# Fitting a minibinder to the small subunit of exodeoxyribonuclease 7

How do you cover a greasy helical surface that has charges along its rim? That was the problem posed by the small subunit of bacterial exodeoxyribonuclease 7. Its leucines, valines and methionine offered surface to bury, while the glutamates, arginine and lysine beside them needed either water or a polar partner.

The target sequence: MAKQEIKYEEAVAQLEAIVRRMETGELDLDSLAEELKKAQKLIKMCKDKLTKTDEEIKKMLEKEE

The starting binder, 93 residues long: SAAVEELRRKYRELLEKVRRYIEAFEASGLREPVSEEEFEEALEDARELKRFARENGVSPEDAVIAVLGAVIFLQLLAVLANLDFDVEEFLAQ

The two are predicted to dock like this:
């Protein structure tokens, strides 16, 4: 499983695209399940990114003195 | 129908509010988290969407997009607020 290194902002943009596809009615029920799984992965990526960034900042502050 | 149109209007208002919270978080350089109050407000709006659909007889097919879209953005807001959000509990109500 390849780890996708996209930025937080790109992940949010992809989430918005998923919601727009749902709203336009272009998705049948089978496709909806796939898009929801994608959305869940993107949300987890956002969480992981924000957790790493917070930890990196704390480490930097600790090193400053 | 009028109920479906009103549900969609409520859904769009929720998304606009959530987008503003996300944009403020981004403008802070990802440093000032979404507040618990902001999350709770969006959560209550999403609960109102579900109540409205139920009380006005909006079919599951017509309501599902708004409810799932709200879930997606509530999950994101919970992450940005560093709060837990129980999707299954929300959907069961």
């Amino acid at each position: 499983m390849a780890k996708q290194e996209i930025k937080y902002e790109e992940a949010v943009a992809q989430l918005e695209a998923i919601v727009r596809r749902m709203e336009t009615g272009e998705l049948d029920l089978d496709s909806l399940a796939e898009e929801l799984k994608k959305a869940q992965k993107l949300i987890k990526m956002c969480k992981d990114k924000l957790t790493k960034t917070d930890e990196e900042i704390k480490k930097m502050l600790e090193k400053e003195e | 129908s009028a109920a479906v149109e009103e549900l969609r209007r409520k859904y769009r208002e929720l998304l606009e509010k959530v987008r503003r919270y996300i944009e403020a978080f981004e403008a802070s350089g990802l440093r000032e988290p979404v507040s618990e109050e902001e999350f709770e407000e969006a959560l209550e709006d999403a609960r109102e969407l579900k109540r409205f659909a139920r009380e006005n007889g909006v079919s599951p097919e017509d309501a599902v997009i708004a409810v799932l879209g709200a879930v997606i953005f509530l999950q994101l807001l919970a992450v940005l607020a560093n709060l837990d959000f129980d999707v299954e509990e929300f959907l069961a109500q």

At the outset, the binder's third helix lay along the target's nonpolar residues, while its first helix reached from target E23, past E16, to Y8. Each mutant was built on the best design so far, which I will call the template, and compared with it. Every structure and binding effect here was a model's presumably reasonable guess, not a measurement.

## 1. V79W

With V79W, the predicted affinity for the target fell. The valine, on the third helix, had rested against target K47. The tryptophan mutant could not be placed with confidence, so I can only infer that an indole was too bulky there. The template kept its valine.

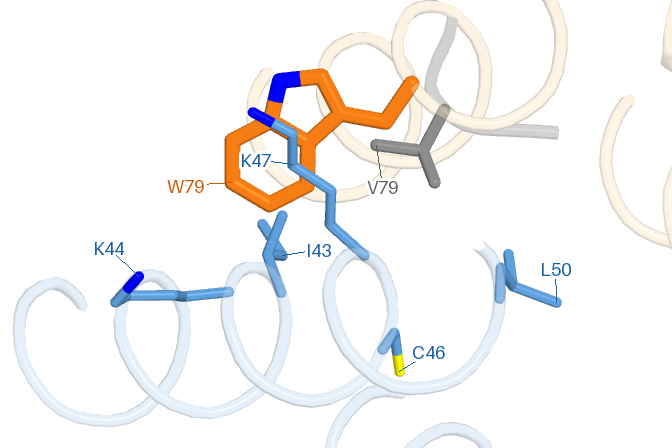
V79W beside target I43, C46, K47 and L50, with the old side chain in gray, the new one in orange and target residues in blue. Each close-up shows one of several predicted models, with close polar atoms joined by dashes; the text counts only contacts that most of the models share.

## 2. R19H and I72F

In simulations of the complex, the R19H and I72F mutant was predicted to bind less favorably than the template. Binder R19, on the first helix, had formed a salt bridge with target E16, while I72, on the third, had nestled among target V19, M22, L36 and A39. No reliable arrangement emerged, and either substitution could have been responsible.

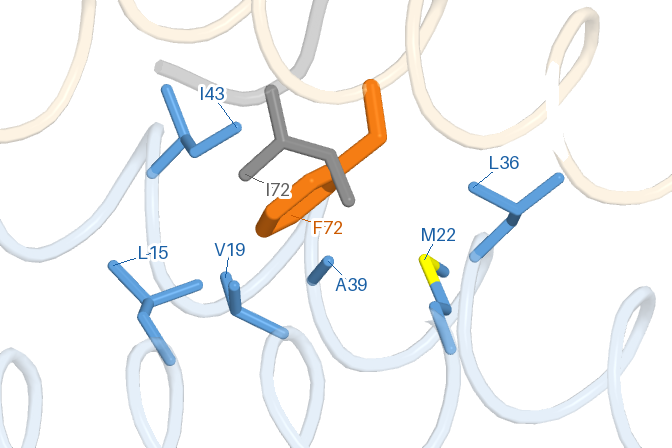
I72F among target V19, M22, L36 and A39.

## 3. R19E and Q75Y

The binder bearing R19E and Q75Y was predicted to engage the target less tightly than the template did. Its binding geometry was uncertain. A glutamate facing target E16 plausibly turned attraction into repulsion, but tyrosine might also have crowded target I43, which binder Q75 had touched from the third helix.

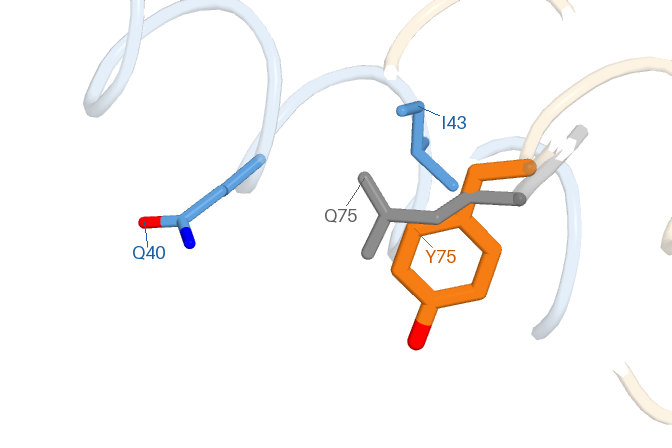
Q75Y beside target Q40 and I43.

## 4. I72A

With I72A, the computed affinity dropped. Alanine's lone methyl group presumably could not fill the space between target V19, M22, L36 and A39, leaving less nonpolar surface buried. The model found no convincing way to seat this mutant.

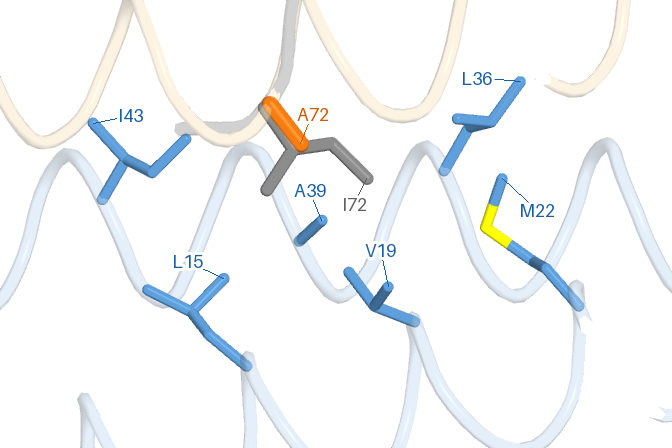
I72A laid onto the template's pose, among target V19, M22, L36 and A39.

## 5. I72F

In the simulated complex, the I72F mutant was computed to bind less favorably than the template. So phenylalanine was enough to do harm without R19H. Its contacts remained unresolved, but with both a smaller and a larger side chain losing, this hollow in the target seemed to select for shape as well as greasiness.

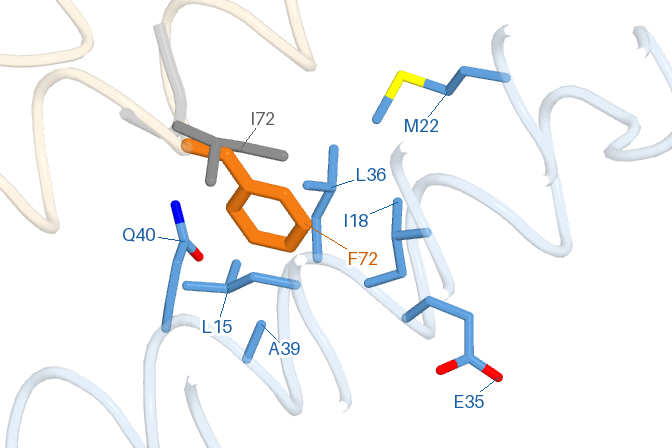
I72F with target I18, M22, L36 and A39.

## 6. R19H and Q75A

The binder carrying R19H and Q75A was expected to hold the target more loosely than the template did. Histidine, shorter than arginine and mostly neutral, was unlikely to preserve the salt bridge to target E16, and alanine offered little to target I43. With no trustworthy structure and neither substitution tested alone, the blame could not be divided.

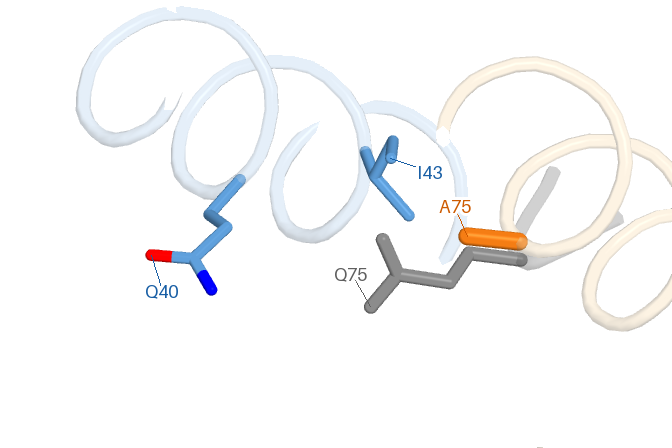
Q75A next to target Q40 and I43.

## 7. R19H and L76A

With R19H and L76A, predicted affinity declined. Binder L76, on the third helix, had leaned on target C46, and trimming it may have opened a gap. But the mutant's placement was doubtful, and the histidine could have contributed too.

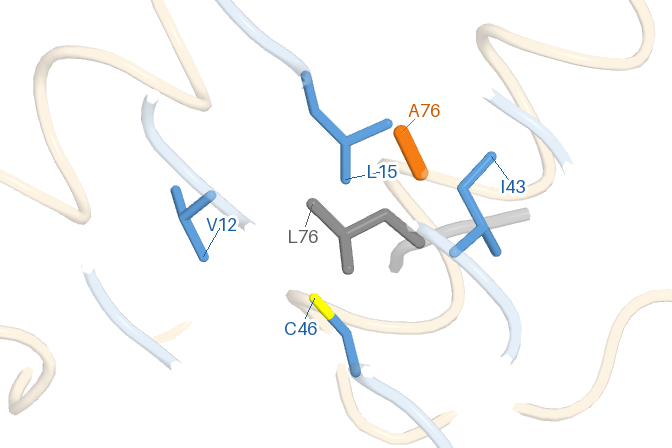
L76A amid target V12, L15, I43 and C46.

## 8. R19Q

In simulations, the R19Q mutant was predicted to bind about as favorably as the template. The salt bridge to target E16 became a hydrogen bond, and a positive charge near target R20 disappeared. Elsewhere, binder Y11 gained a hydrogen bond to the backbone of target V19, and binder L15 settled against that valine. Apparently a neutral polar partner for E16 sufficed. The starting design remained the template.

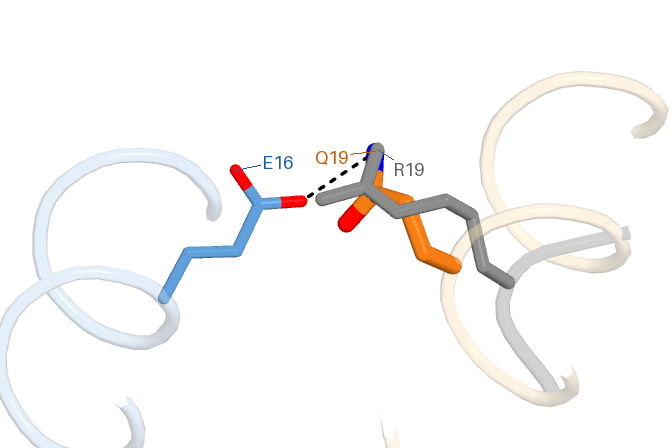
R19Q facing target E16.

## 9. L15R and V64E

The binder bearing L15R and V64E was predicted to engage the target far more tightly than the template did. On the first helix, binder L15 had only grazed target V19 and E23. The arginine lay against target V19 and R20 and, despite R20's like charge, made a salt bridge to E23. On the third helix, V64 had lacked a steady partner, and E64 just brushed target L29 and L32.

Binder R12 also reached target E23, binder I22 met target V12, and binder Y11 hydrogen-bonded to the backbone of target V19, while binder F73 left target E16. The salt bridge was the tempting explanation, but neither substitution was isolated. Both entered the template.

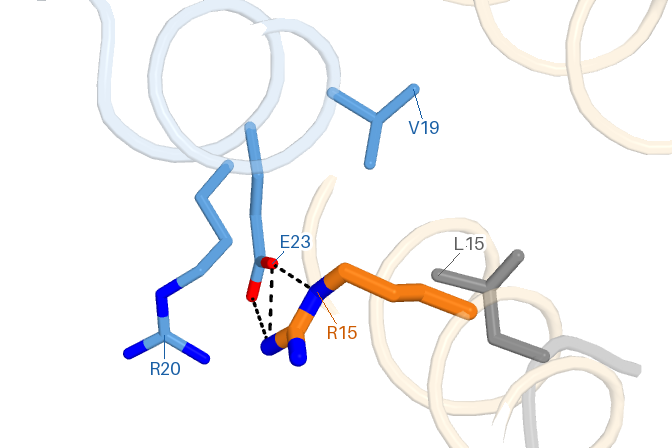
L15R alongside target V19, R20 and E23.

## 10. E26T

With E26T, the computed affinity fell sharply. Binder E26, late in the first helix, had lain against target Y8. Threonine, short and branched near the backbone, may have lost that contact or weakened the helix. The mutant had no dependable binding mode, and the old contact hardly explained so large a loss.

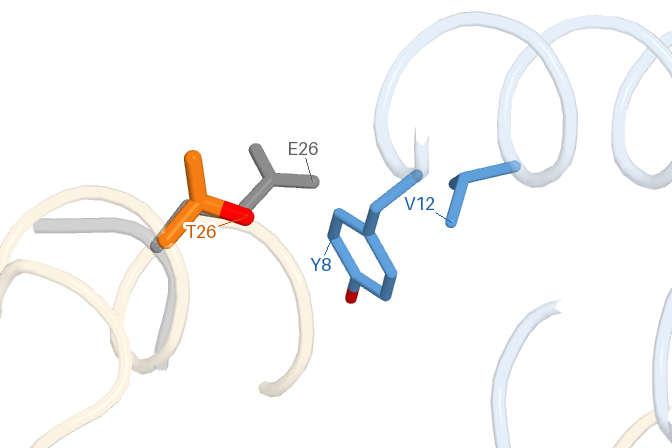
E26T laid onto the template's pose, near target Y8 and V12.

## 11. Y11L

In the simulated complex, the Y11L mutant was predicted to bind more favorably than the template. This first-helix position gave up its hydrogen bond to the backbone of target V19, but kept touching V19 and E23 and added target M22. Leucine's nonpolar fit probably outweighed the lost bond. Binder R8, E64 and F73 picked up target E23, L32 and E16 respectively, while binder L30, in a loop, slipped off target L50. Y11L was carried forward.

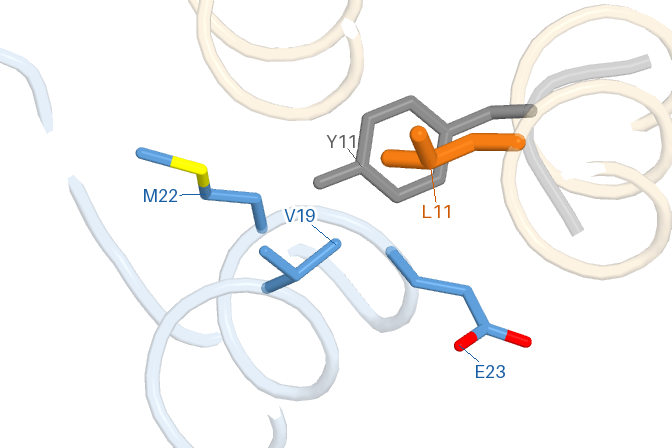
Y11L beside target V19, M22 and E23.

## 12. I65L and I72V

The binder with I65L and I72V was modelled as gripping the target less tightly than the template did. Along the third helix, position 65 switched from target M22 to L32, and V72 retained target V19 and A39 but lost M22 and L36. Binder L11 also let go of M22, although binder L68 gained L36. Uncovering the methionine was a likely cost, to which either substitution could have contributed.

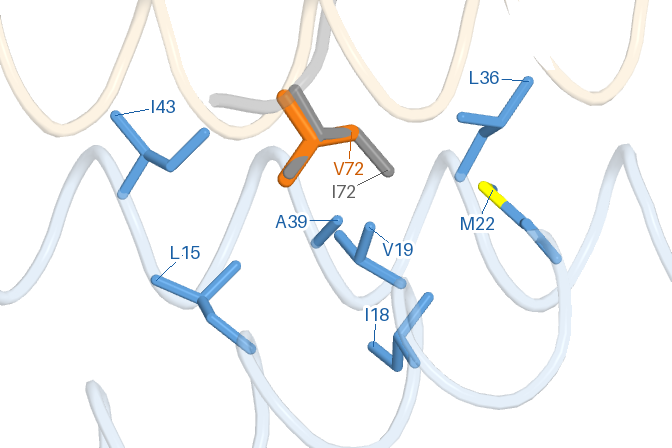
I72V among target V19, M22, L36 and A39.

## 13. L11P

With L11P, the expected affinity went down. Leucine had covered target V19, M22 and E23, whereas proline scarcely reached E23. Binder R8 and R12 lost that glutamate, though R15 drew closer to it, and binder E64 lost target L32. Lacking a backbone amide hydrogen, proline probably distorted the first helix.

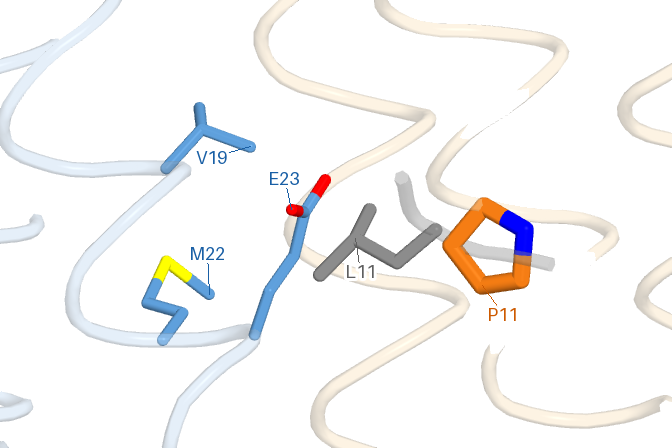
L11P near target V19, M22 and E23.

## 14. R8S and F25W

In simulations, the R8S and F25W mutant was computed to bind far less favorably than the template. Early in the first helix, serine replaced arginine's contact with target E23 by a hydrogen bond to its backbone. Near the other end, tryptophan touched target Y8 and L50, just as phenylalanine had. Binder E64 lost target L32, and binder L68 gained target L36. These modest shifts did not account for the large penalty or identify its source.

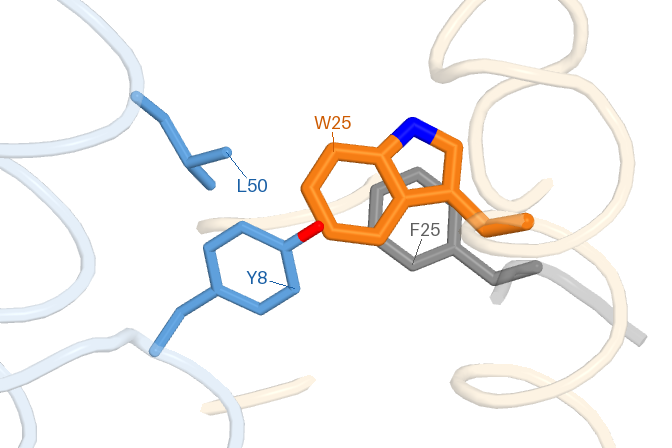
F25W with target Y8 and L50.

## 15. I72W

The binder bearing I72W was predicted to engage the target much less tightly than the template did. No credible complex emerged. Tryptophan presumably overfilled the hollow lined by target V19, M22, L36 and A39, in keeping with the earlier phenylalanine result.

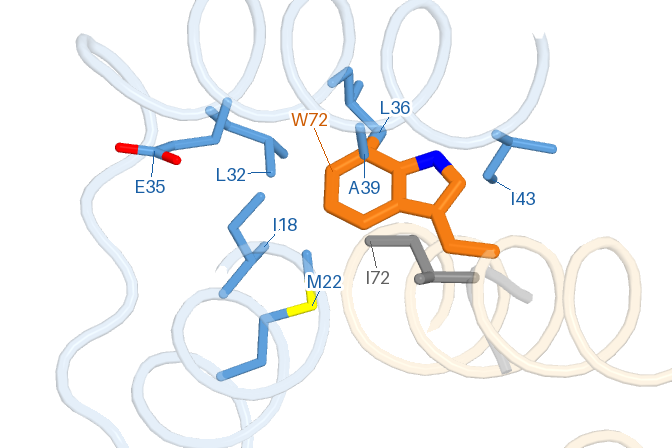
I72W amid target M22, L32, L36 and A39.

## 16. F73I

With F73I, the predicted affinity rose. From the third helix, phenylalanine had touched both target E16 and V19, while isoleucine kept only the valine. Meanwhile binder R15 gained packing against target V19 and E23, and binder L68 against target L36. Removing a bulky ring from beside a charged residue may have let the helices seat better. F73I joined the template.

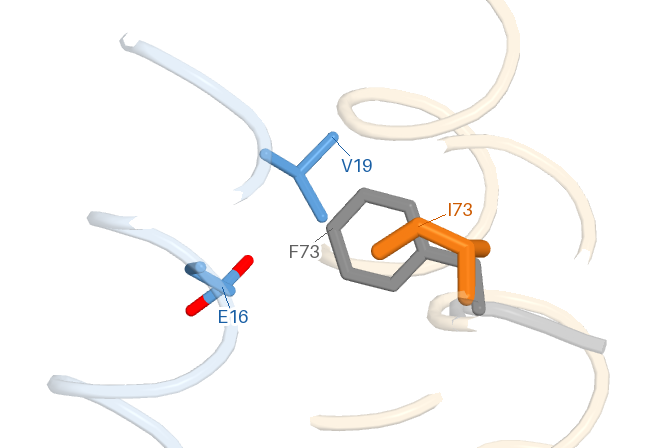
F73I next to target E16 and V19.

## 17. R12K

In the modelled complex, the R12K mutant was predicted to bind about as favorably as the template. Lysine rested against target E23 as arginine had, suggesting that either long, positive side chain suited this first-helix position. The template kept R12.

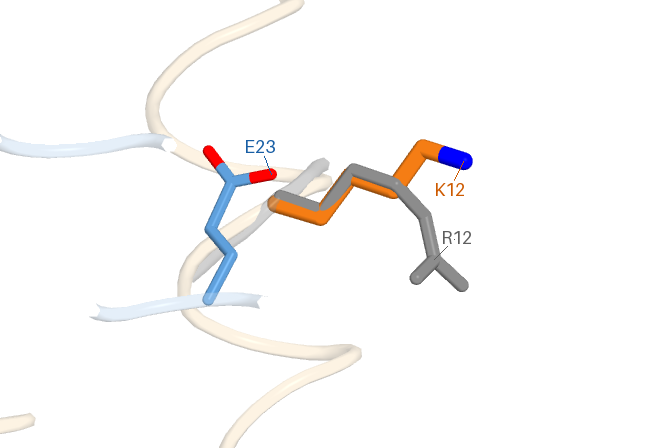
R12K beside target E23.

## What the predictions favored

The best design was the mutant from step 16, carrying Y11L, L15R, V64E and F73I. It was predicted to bind far better than the start, with a confidently modelled interface.

Its sequence: SAAVEELRRKLRELREKVRRYIEAFEASGLREPVSEEEFEEALEDARELKRFARENGVSPEDAEIAVLGAVIILQLLAVLANLDFDVEEFLAQ

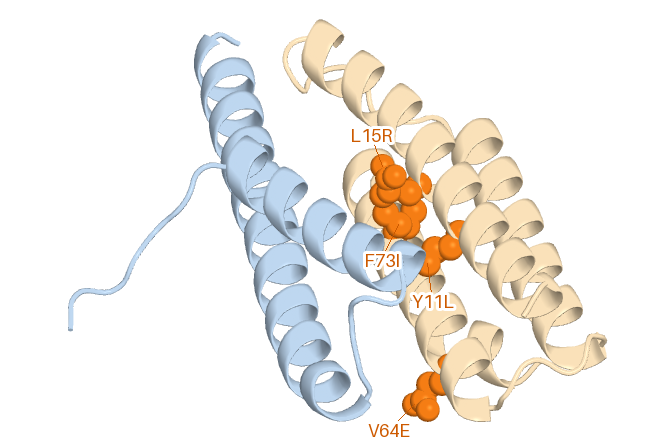
The whole final complex, with the target in pale blue, the binder in pale orange and the side chains that differ from the start as orange spheres.

So what did this target want? At the center, the predictions favored medium-sized aliphatic side chains on the binder: I72 among target V19, M22, L36 and A39, L11 over V19 and M22, and I73 against V19. Binder I65, L68, L76, V79 and L80 extended that nonpolar strip, while F25, E26 and L30 gathered around target Y8.

At the rim, they favored long polar side chains. Target E23 was surrounded by binder R8, R12 and the salt-bridging R15, whose benefit was seen only together with E64. Lysine served about equally at binder position 12, as did glutamine at position 19, opposite target E16.

They disfavored alanine or an aromatic ring at binder position 72, tryptophan at 79, proline at 11 and threonine at 26, while the other losing substitutions were judged only in pairs. The modelled preference was for a binder that filled the nonpolar surface without crowding it, kept its helices intact and gave the bordering glutamates polar partners.